The target is osmotically inducible protein OsmC from the TACK group.

Target sequence: MQTYPSAVVKRVTEKLHSAARLVKDFRIIVDDGRAHSVCLDLQPDLGNDMGPSALELCVMSYGGCFASIFALTAKRMRIPLKALEVSVVAVKSDDEETLTEARMEIRVTADASVQRIQKMVRLTFENCPVGILFEKAGVKTDYVLITKE

Starting minibinder sequence: DNDPDFFIIVNHAKALKEDPEKWMKDNVEHMKKYVKKKAGEGVDKVEVSKEPKIEGNKLYINLELKDKKGKVLFEALITIIA

All structures and outcomes here are computed predictions, not experimental measurements.

## Round 1: Strand 4

Will F74Y+E75T+V79T's counterpart with valine, F74Y+E75T+T79V, let the binder engage the target more strongly? Yes, far more strongly, by prediction. The start has no reliable placement, whereas this variant pairs its strand 4 with a target strand. Val79 makes a backbone hydrogen bond with the target's Tyr143 and packs against it, Thr75 hydrogen-bonds to target Thr147, and Tyr74 rests on target Ile146 and Lys148. No mutation earns the credit alone, and all three enter the baseline.

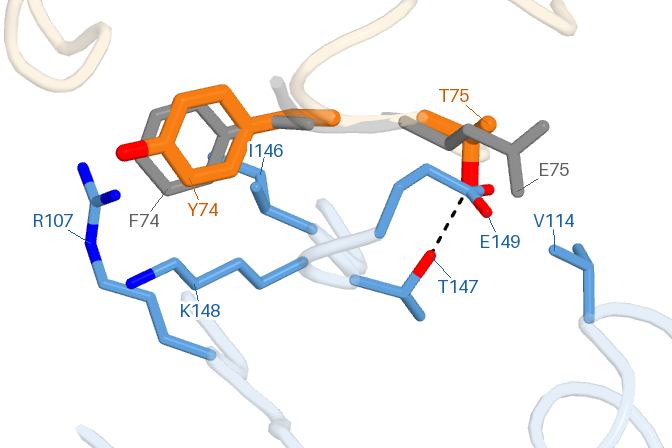
E75T and F74Y near target Val114, Ile146, Thr147 and Lys148, with old side chains gray, new ones orange and target residues blue. In every panel, a dashed line is a polar contact in that particular model; some don't hold up in repeat predictions, and the text doesn't count them.

## Round 2: Helix 3 and strand 4

What is the verdict on Y34I+V79I+I81R: tighter, looser or the same? Far looser, as modelled, with no dependable complex. Isoleucine cannot reproduce Tyr34's hydrogen bond to the target's Glu105, though the larger side chains at 79 and 81 may also disturb the strand pairing.

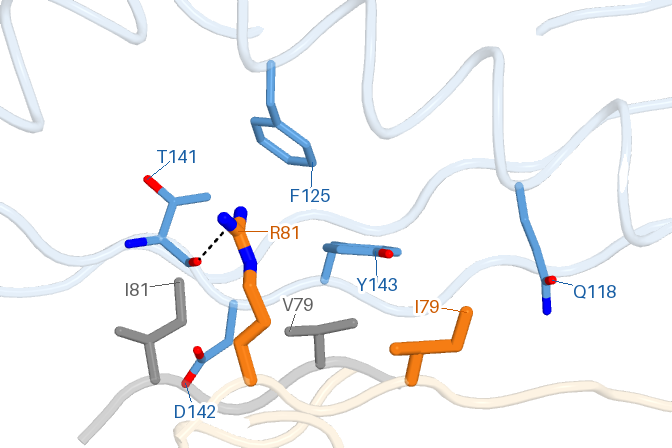
I81R and V79I near target Thr141, Asp142 and Tyr143.

## Round 3: Helix 1 and strand 4

Might F7I+I9V+V79P bind more poorly? Yes, much poorer binding is expected, and the placement becomes uncertain. Proline lacks the amide hydrogen used in strand pairing, so it plausibly breaks the link to target Tyr143. Phe7's ring, which lies against target Val91 and Glu101 through Arg103, also goes. Ile9 has no lasting contact to lose.

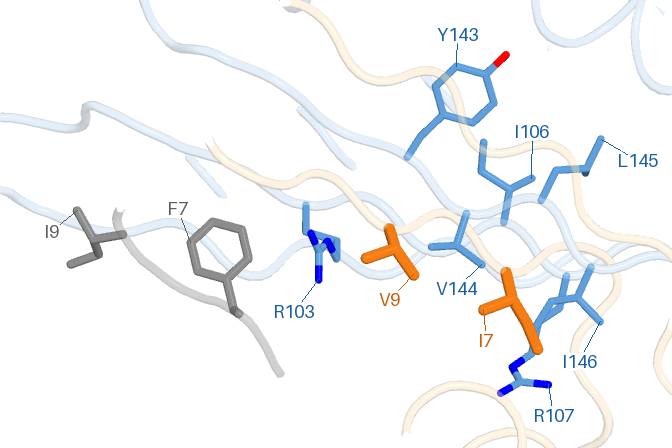
F7I and I9V, laid onto the baseline's pose, with target Arg103, Tyr143 and Val144.

## Round 4: Position 8

Could I8V weaken the interaction? Yes, it is predicted to. Neither side chain keeps steady contact with the target, so the contacts leave this loss unexplained.

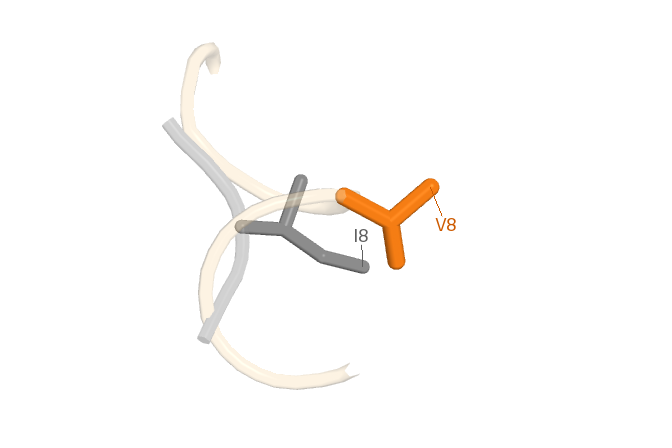
I8V, with no target residue near enough to draw.

## Round 5: Position 31

How should M31D compare with the baseline? Predicted binding is greatly impaired, with no settled arrangement. Met31 lies against the target's Arg103. Aspartate might seem a natural partner for arginine, but it probably lacks the reach and nonpolar surface this packing needs.

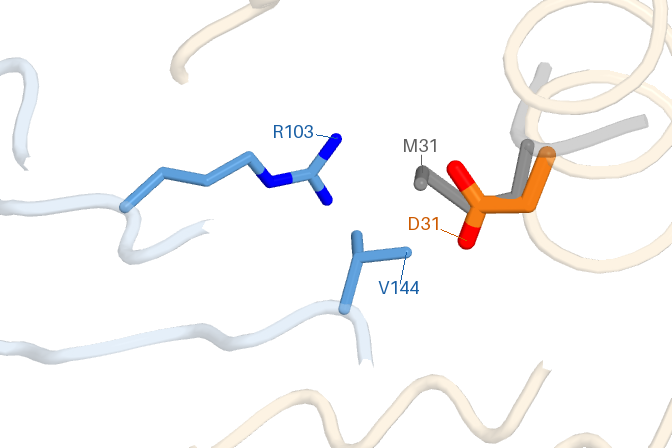
M31D beside target Arg103 and Val144.

## Round 6: Position 34

Will Y34N give a stronger hold on the target? No, the computed hold is far weaker, and the binder cannot be placed reliably. Tyr34 both leans on and hydrogen-bonds to target Glu105. Asparagine is polar, but presumably too short to replace the ring and its hydroxyl.

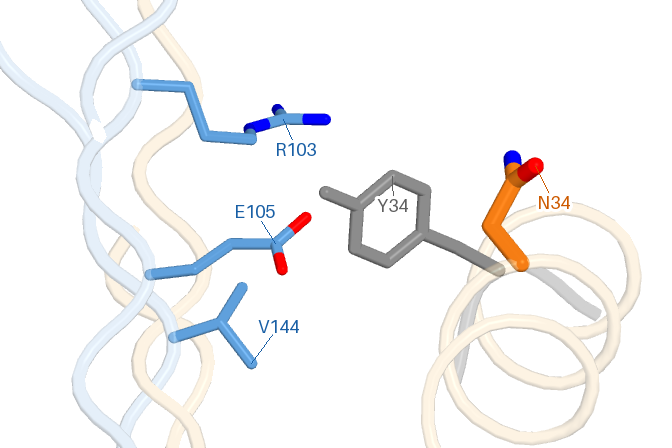
Y34N, laid onto the baseline's pose, with target Arg103, Glu105 and Val144.

## Round 7: Helix 3 and strand 4

Is binding tighter, looser or unchanged with M31L+T75K+V79T? Much looser in the prediction, which yields no trustworthy complex. In the baseline, Met31 touches target Arg103, while Thr75 and Val79 pair with target Thr147 and Tyr143. Any of these could suffer: threonine at 79, for example, brings a hydroxyl to a nonpolar contact.

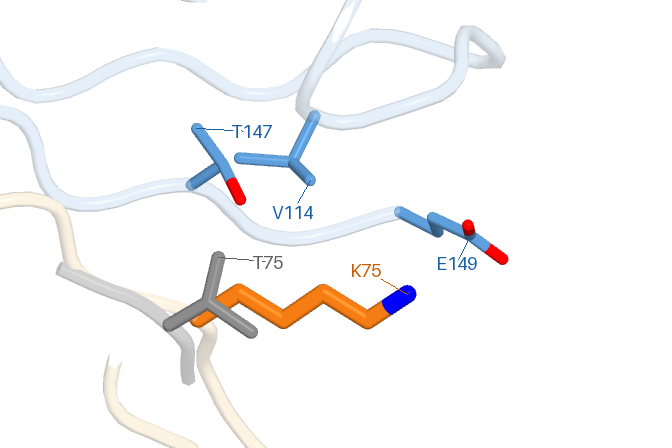
T75K near target Val114, Thr147 and Glu149.

## Round 8: Two helices and strand 4

Might I8V+H30Y+I80K be expected to bind more poorly? No, it is predicted to bind better, and it becomes the baseline. Ile80 only packs against the target's Asp142, whereas Lys80 adds a salt bridge, despite the like charge of target Arg103 nearby. Tyr30 grazes that arginine as histidine does, and Val8 makes no steady contact. Elsewhere, Tyr34 gains packing against the same arginine, and Thr75 loses a hydrogen bond to target Thr147. The salt bridge is a plausible cause, though not isolated here.

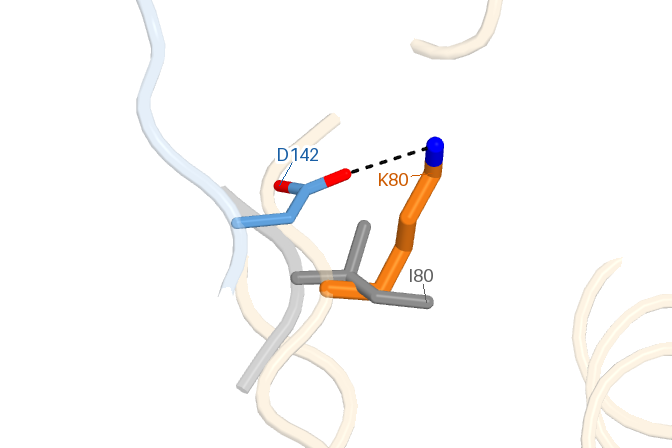
I80K beside target Asp142.

## Round 9: Helix 3 and the C-terminal stretch

Could Y34F+I78V+A82E weaken the interaction? Yes, weaker binding is expected. Lacking a hydroxyl, Phe34 loses the hydrogen bond to target Glu105, and its packing shifts from target Arg103 to Val144. Val78 still meets that valine, but Glu82 gives up Ala82's backbone hydrogen bond to target Lys140. Either lost bond could matter.

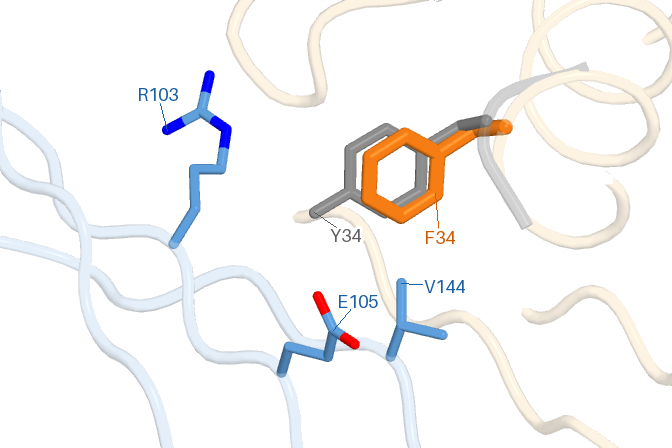
Y34F near target Arg103, Glu105 and Val144.

## Round 10: Strand 4

Where does Y74F+V79T+K80I stand against the baseline? Its modelled binding is severely impaired, with no clear docking position. It removes the salt bridge to target Asp142, puts a polar group by target Tyr143, and strips the hydroxyl from the ring lying along target Ile146 to Lys148. These effects cannot be separated here.

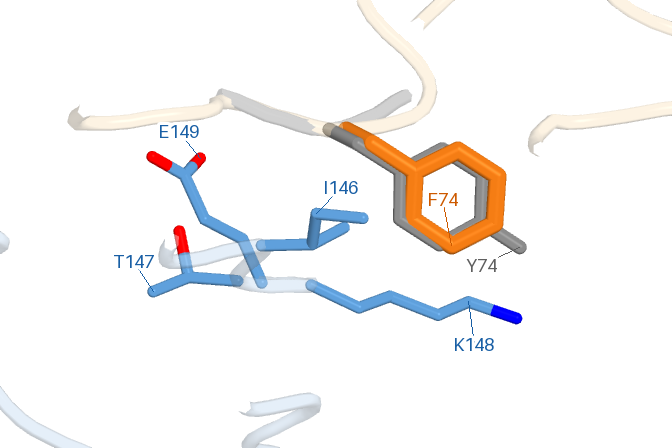
Y74F beside target Ile146, Thr147, Lys148 and Glu149.

## Round 11: Helix 1 and strand 4

Will F7I+V79T+K80I engage the target more strongly? No, far less strongly, according to a prediction that finds no reliable fit. Phe7's aromatic contact with target Val91 is removed. The other two mutations, facing target Tyr143 and Asp142, recur from round 10, which casts suspicion on them without clearing F7I.

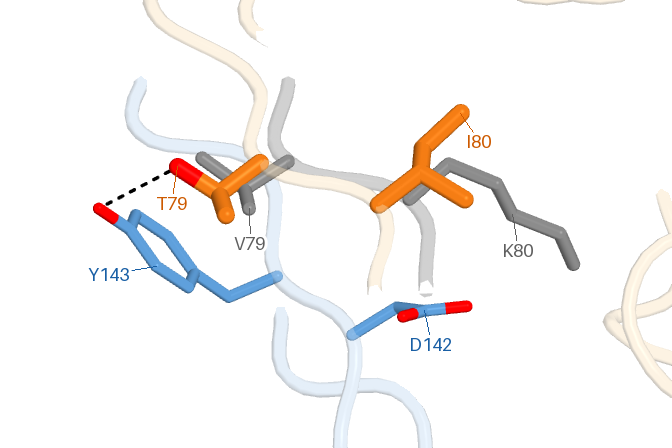
V79T and K80I beside target Asp142 and Tyr143.

## Round 12: Helix 3 and strand 4

Does Y30F+Y34E+V79E make binding tighter, looser or the same? Far looser, as computed, and the complex is poorly defined. Glu34 may repel target Glu105, the tyrosine's hydrogen-bond partner, while Glu79 puts a charge where valine meets target Tyr143. Tyr30 has only a glancing contact with target Arg103 at stake.

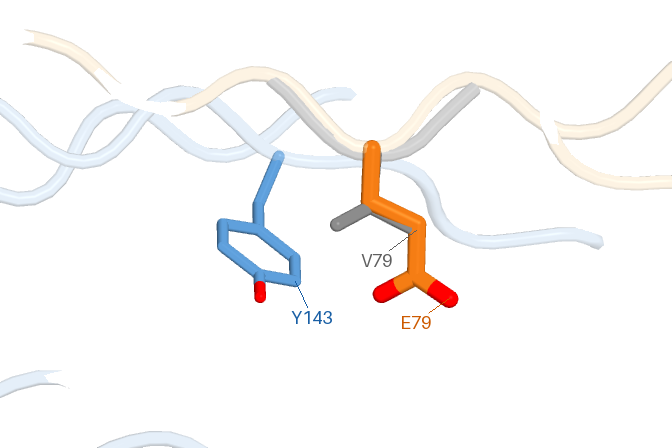
V79E beside target Tyr143.

## Round 13: Position 80

Might K80I alone bind more poorly? Yes, far poorer binding is expected. Ile80 only brushes target Asp142, the salt bridge disappears, and Tyr34 no longer rests against target Arg103. This single reversal supports a role for lysine in the gain of round 8.

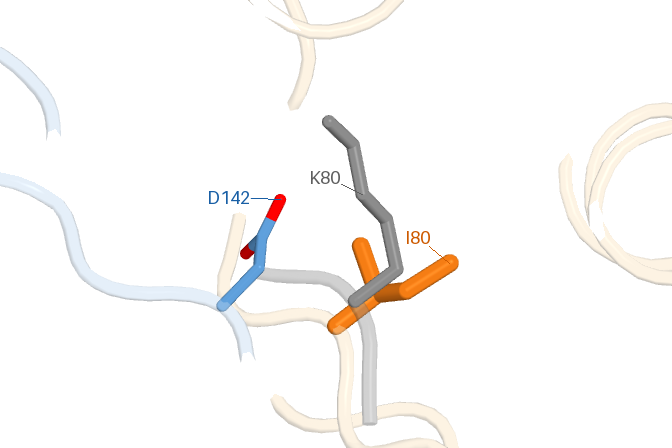
K80I beside target Asp142.

## Round 14: Position 80 again

Could K80Y weaken the interaction? Yes, the predicted weakening is large, leaving no credible placement. Tyrosine can donate a hydrogen bond but cannot form Lys80's salt bridge with target Asp142, which suggests that charge matters in this baseline.

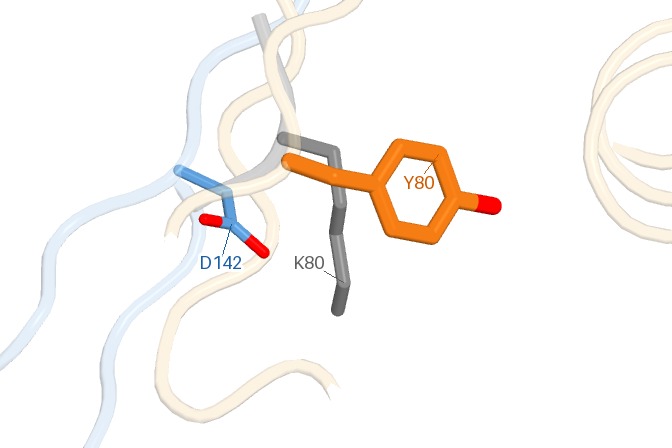
K80Y, laid onto the baseline's pose, with target Asp142.

## Round 15: Strand 4

What outcome is expected for I78T+K80I+I81T? Predicted binding is comparable to the baseline, which stays in place. Ile80 packs against target Asp142 without a salt bridge, but Thr81 adds a hydrogen bond to the backbone of target Thr141. Thr78 keeps the contact with target Val144, and Tyr34 gains one there. These additions may offset the missing lysine.

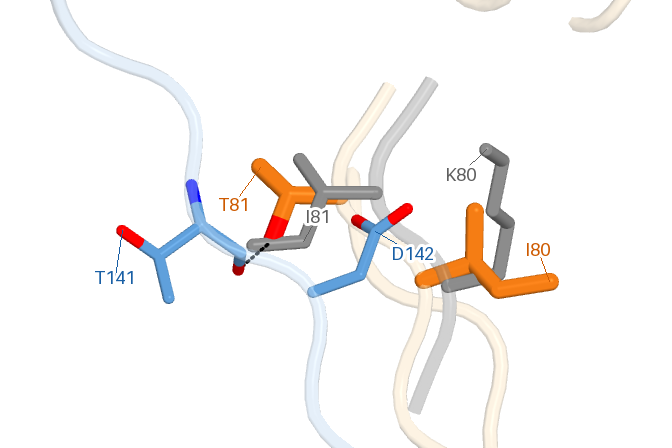
I81T and K80I near target Thr141 and Asp142.

## Round 16: Strand 4 again

Will L73Y+I78V+K80R strengthen the binder's grip? No, the modelled grip is far weaker, with no dependable position on the target. In the baseline, Leu73 pairs with the backbone of target Glu149, Ile78 contacts target Val144, and Lys80 bridges to target Asp142. Arginine keeps the positive charge, so its different shape or either companion mutation could be responsible.

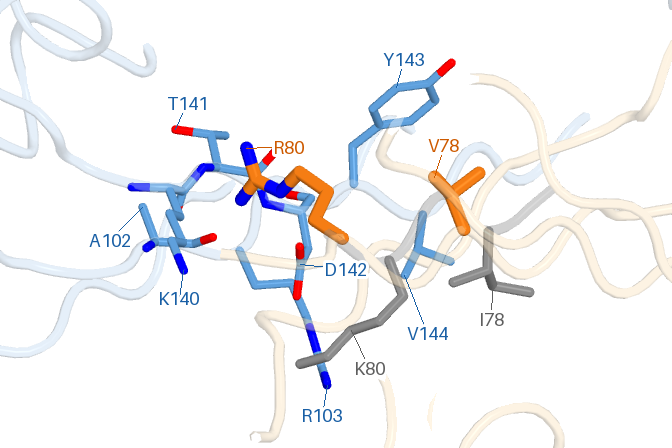
K80R and I78V, laid onto the baseline's pose, with target Arg103, Asp142 and Val144.

## Round 17: Position 81

What is the verdict on I81T: tighter, looser or the same? Tighter, by prediction, and the mutation is kept. Thr81 retains Ile81's backbone hydrogen bond to target Asp142 and adds one to the backbone of target Thr141, while Lys80 remains. Phe7 also gains contact with target Ala102. Threonine suits strands, and its hydroxyl probably explains the gain.

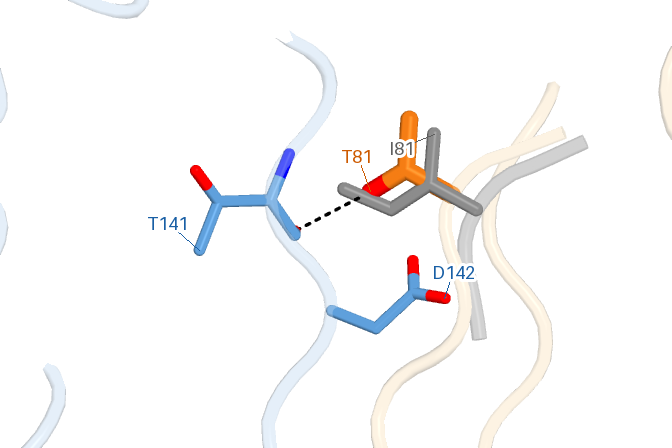
I81T beside target Thr141 and Asp142.

## What does this target want from a binder?

The best design in the series is that of round 17, which carries I8V+H30Y+F74Y+E75T+T79V+I80K+I81T and is predicted to bind far better than the start.

Final sequence: DNDPDFFVIVNHAKALKEDPEKWMKDNVEYMKKYVKKKAGEGVDKVEVSKEPKIEGNKLYINLELKDKKGKVLYTALIVKTA

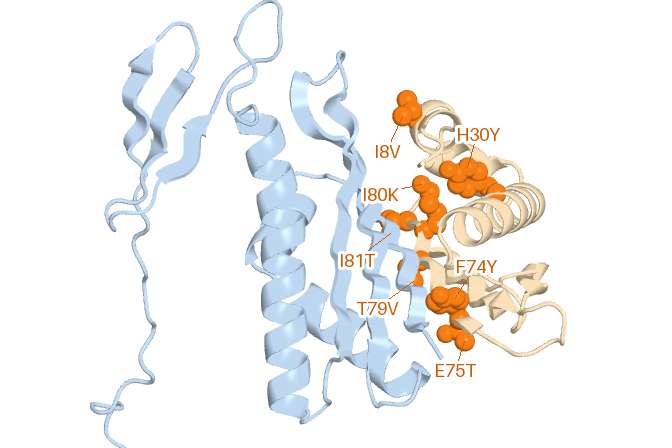
The whole final complex, with the target pale blue, the binder pale orange and side chains that differ from the start as orange spheres.

The predictions favor a binder strand paired with the target's C-terminal strand. Binder Leu73, Thr75, Leu77 and Val79 make backbone hydrogen bonds with target Glu149, Thr147, Leu145 and Tyr143, respectively. Along this strand, the favored side chains are a tyrosine at 74 over target Ile146 to Lys148, a compact nonpolar valine at 79, a lysine at 80 for target Asp142, and a threonine at 81 for the backbone of target Thr141.

The helices supply a second set of contacts. Aromatic Phe7 covers target Val91 and Glu101 through Arg103, and the flexible, nonpolar Met31 meets target Val144 in the final complex. Tyr30 and Tyr34 hydrogen-bond to target Arg103 and Glu105, respectively.

The predictions argue against aspartate at 31, replacing Tyr34, and removing Lys80 without compensating contacts. Every replacement of Phe7 or Val79 also fares far worse, though always alongside other mutations, so those preferences are less certain. Val8 is no model to copy: it touches target Val91 in the final complex, but I8V alone lowers predicted binding.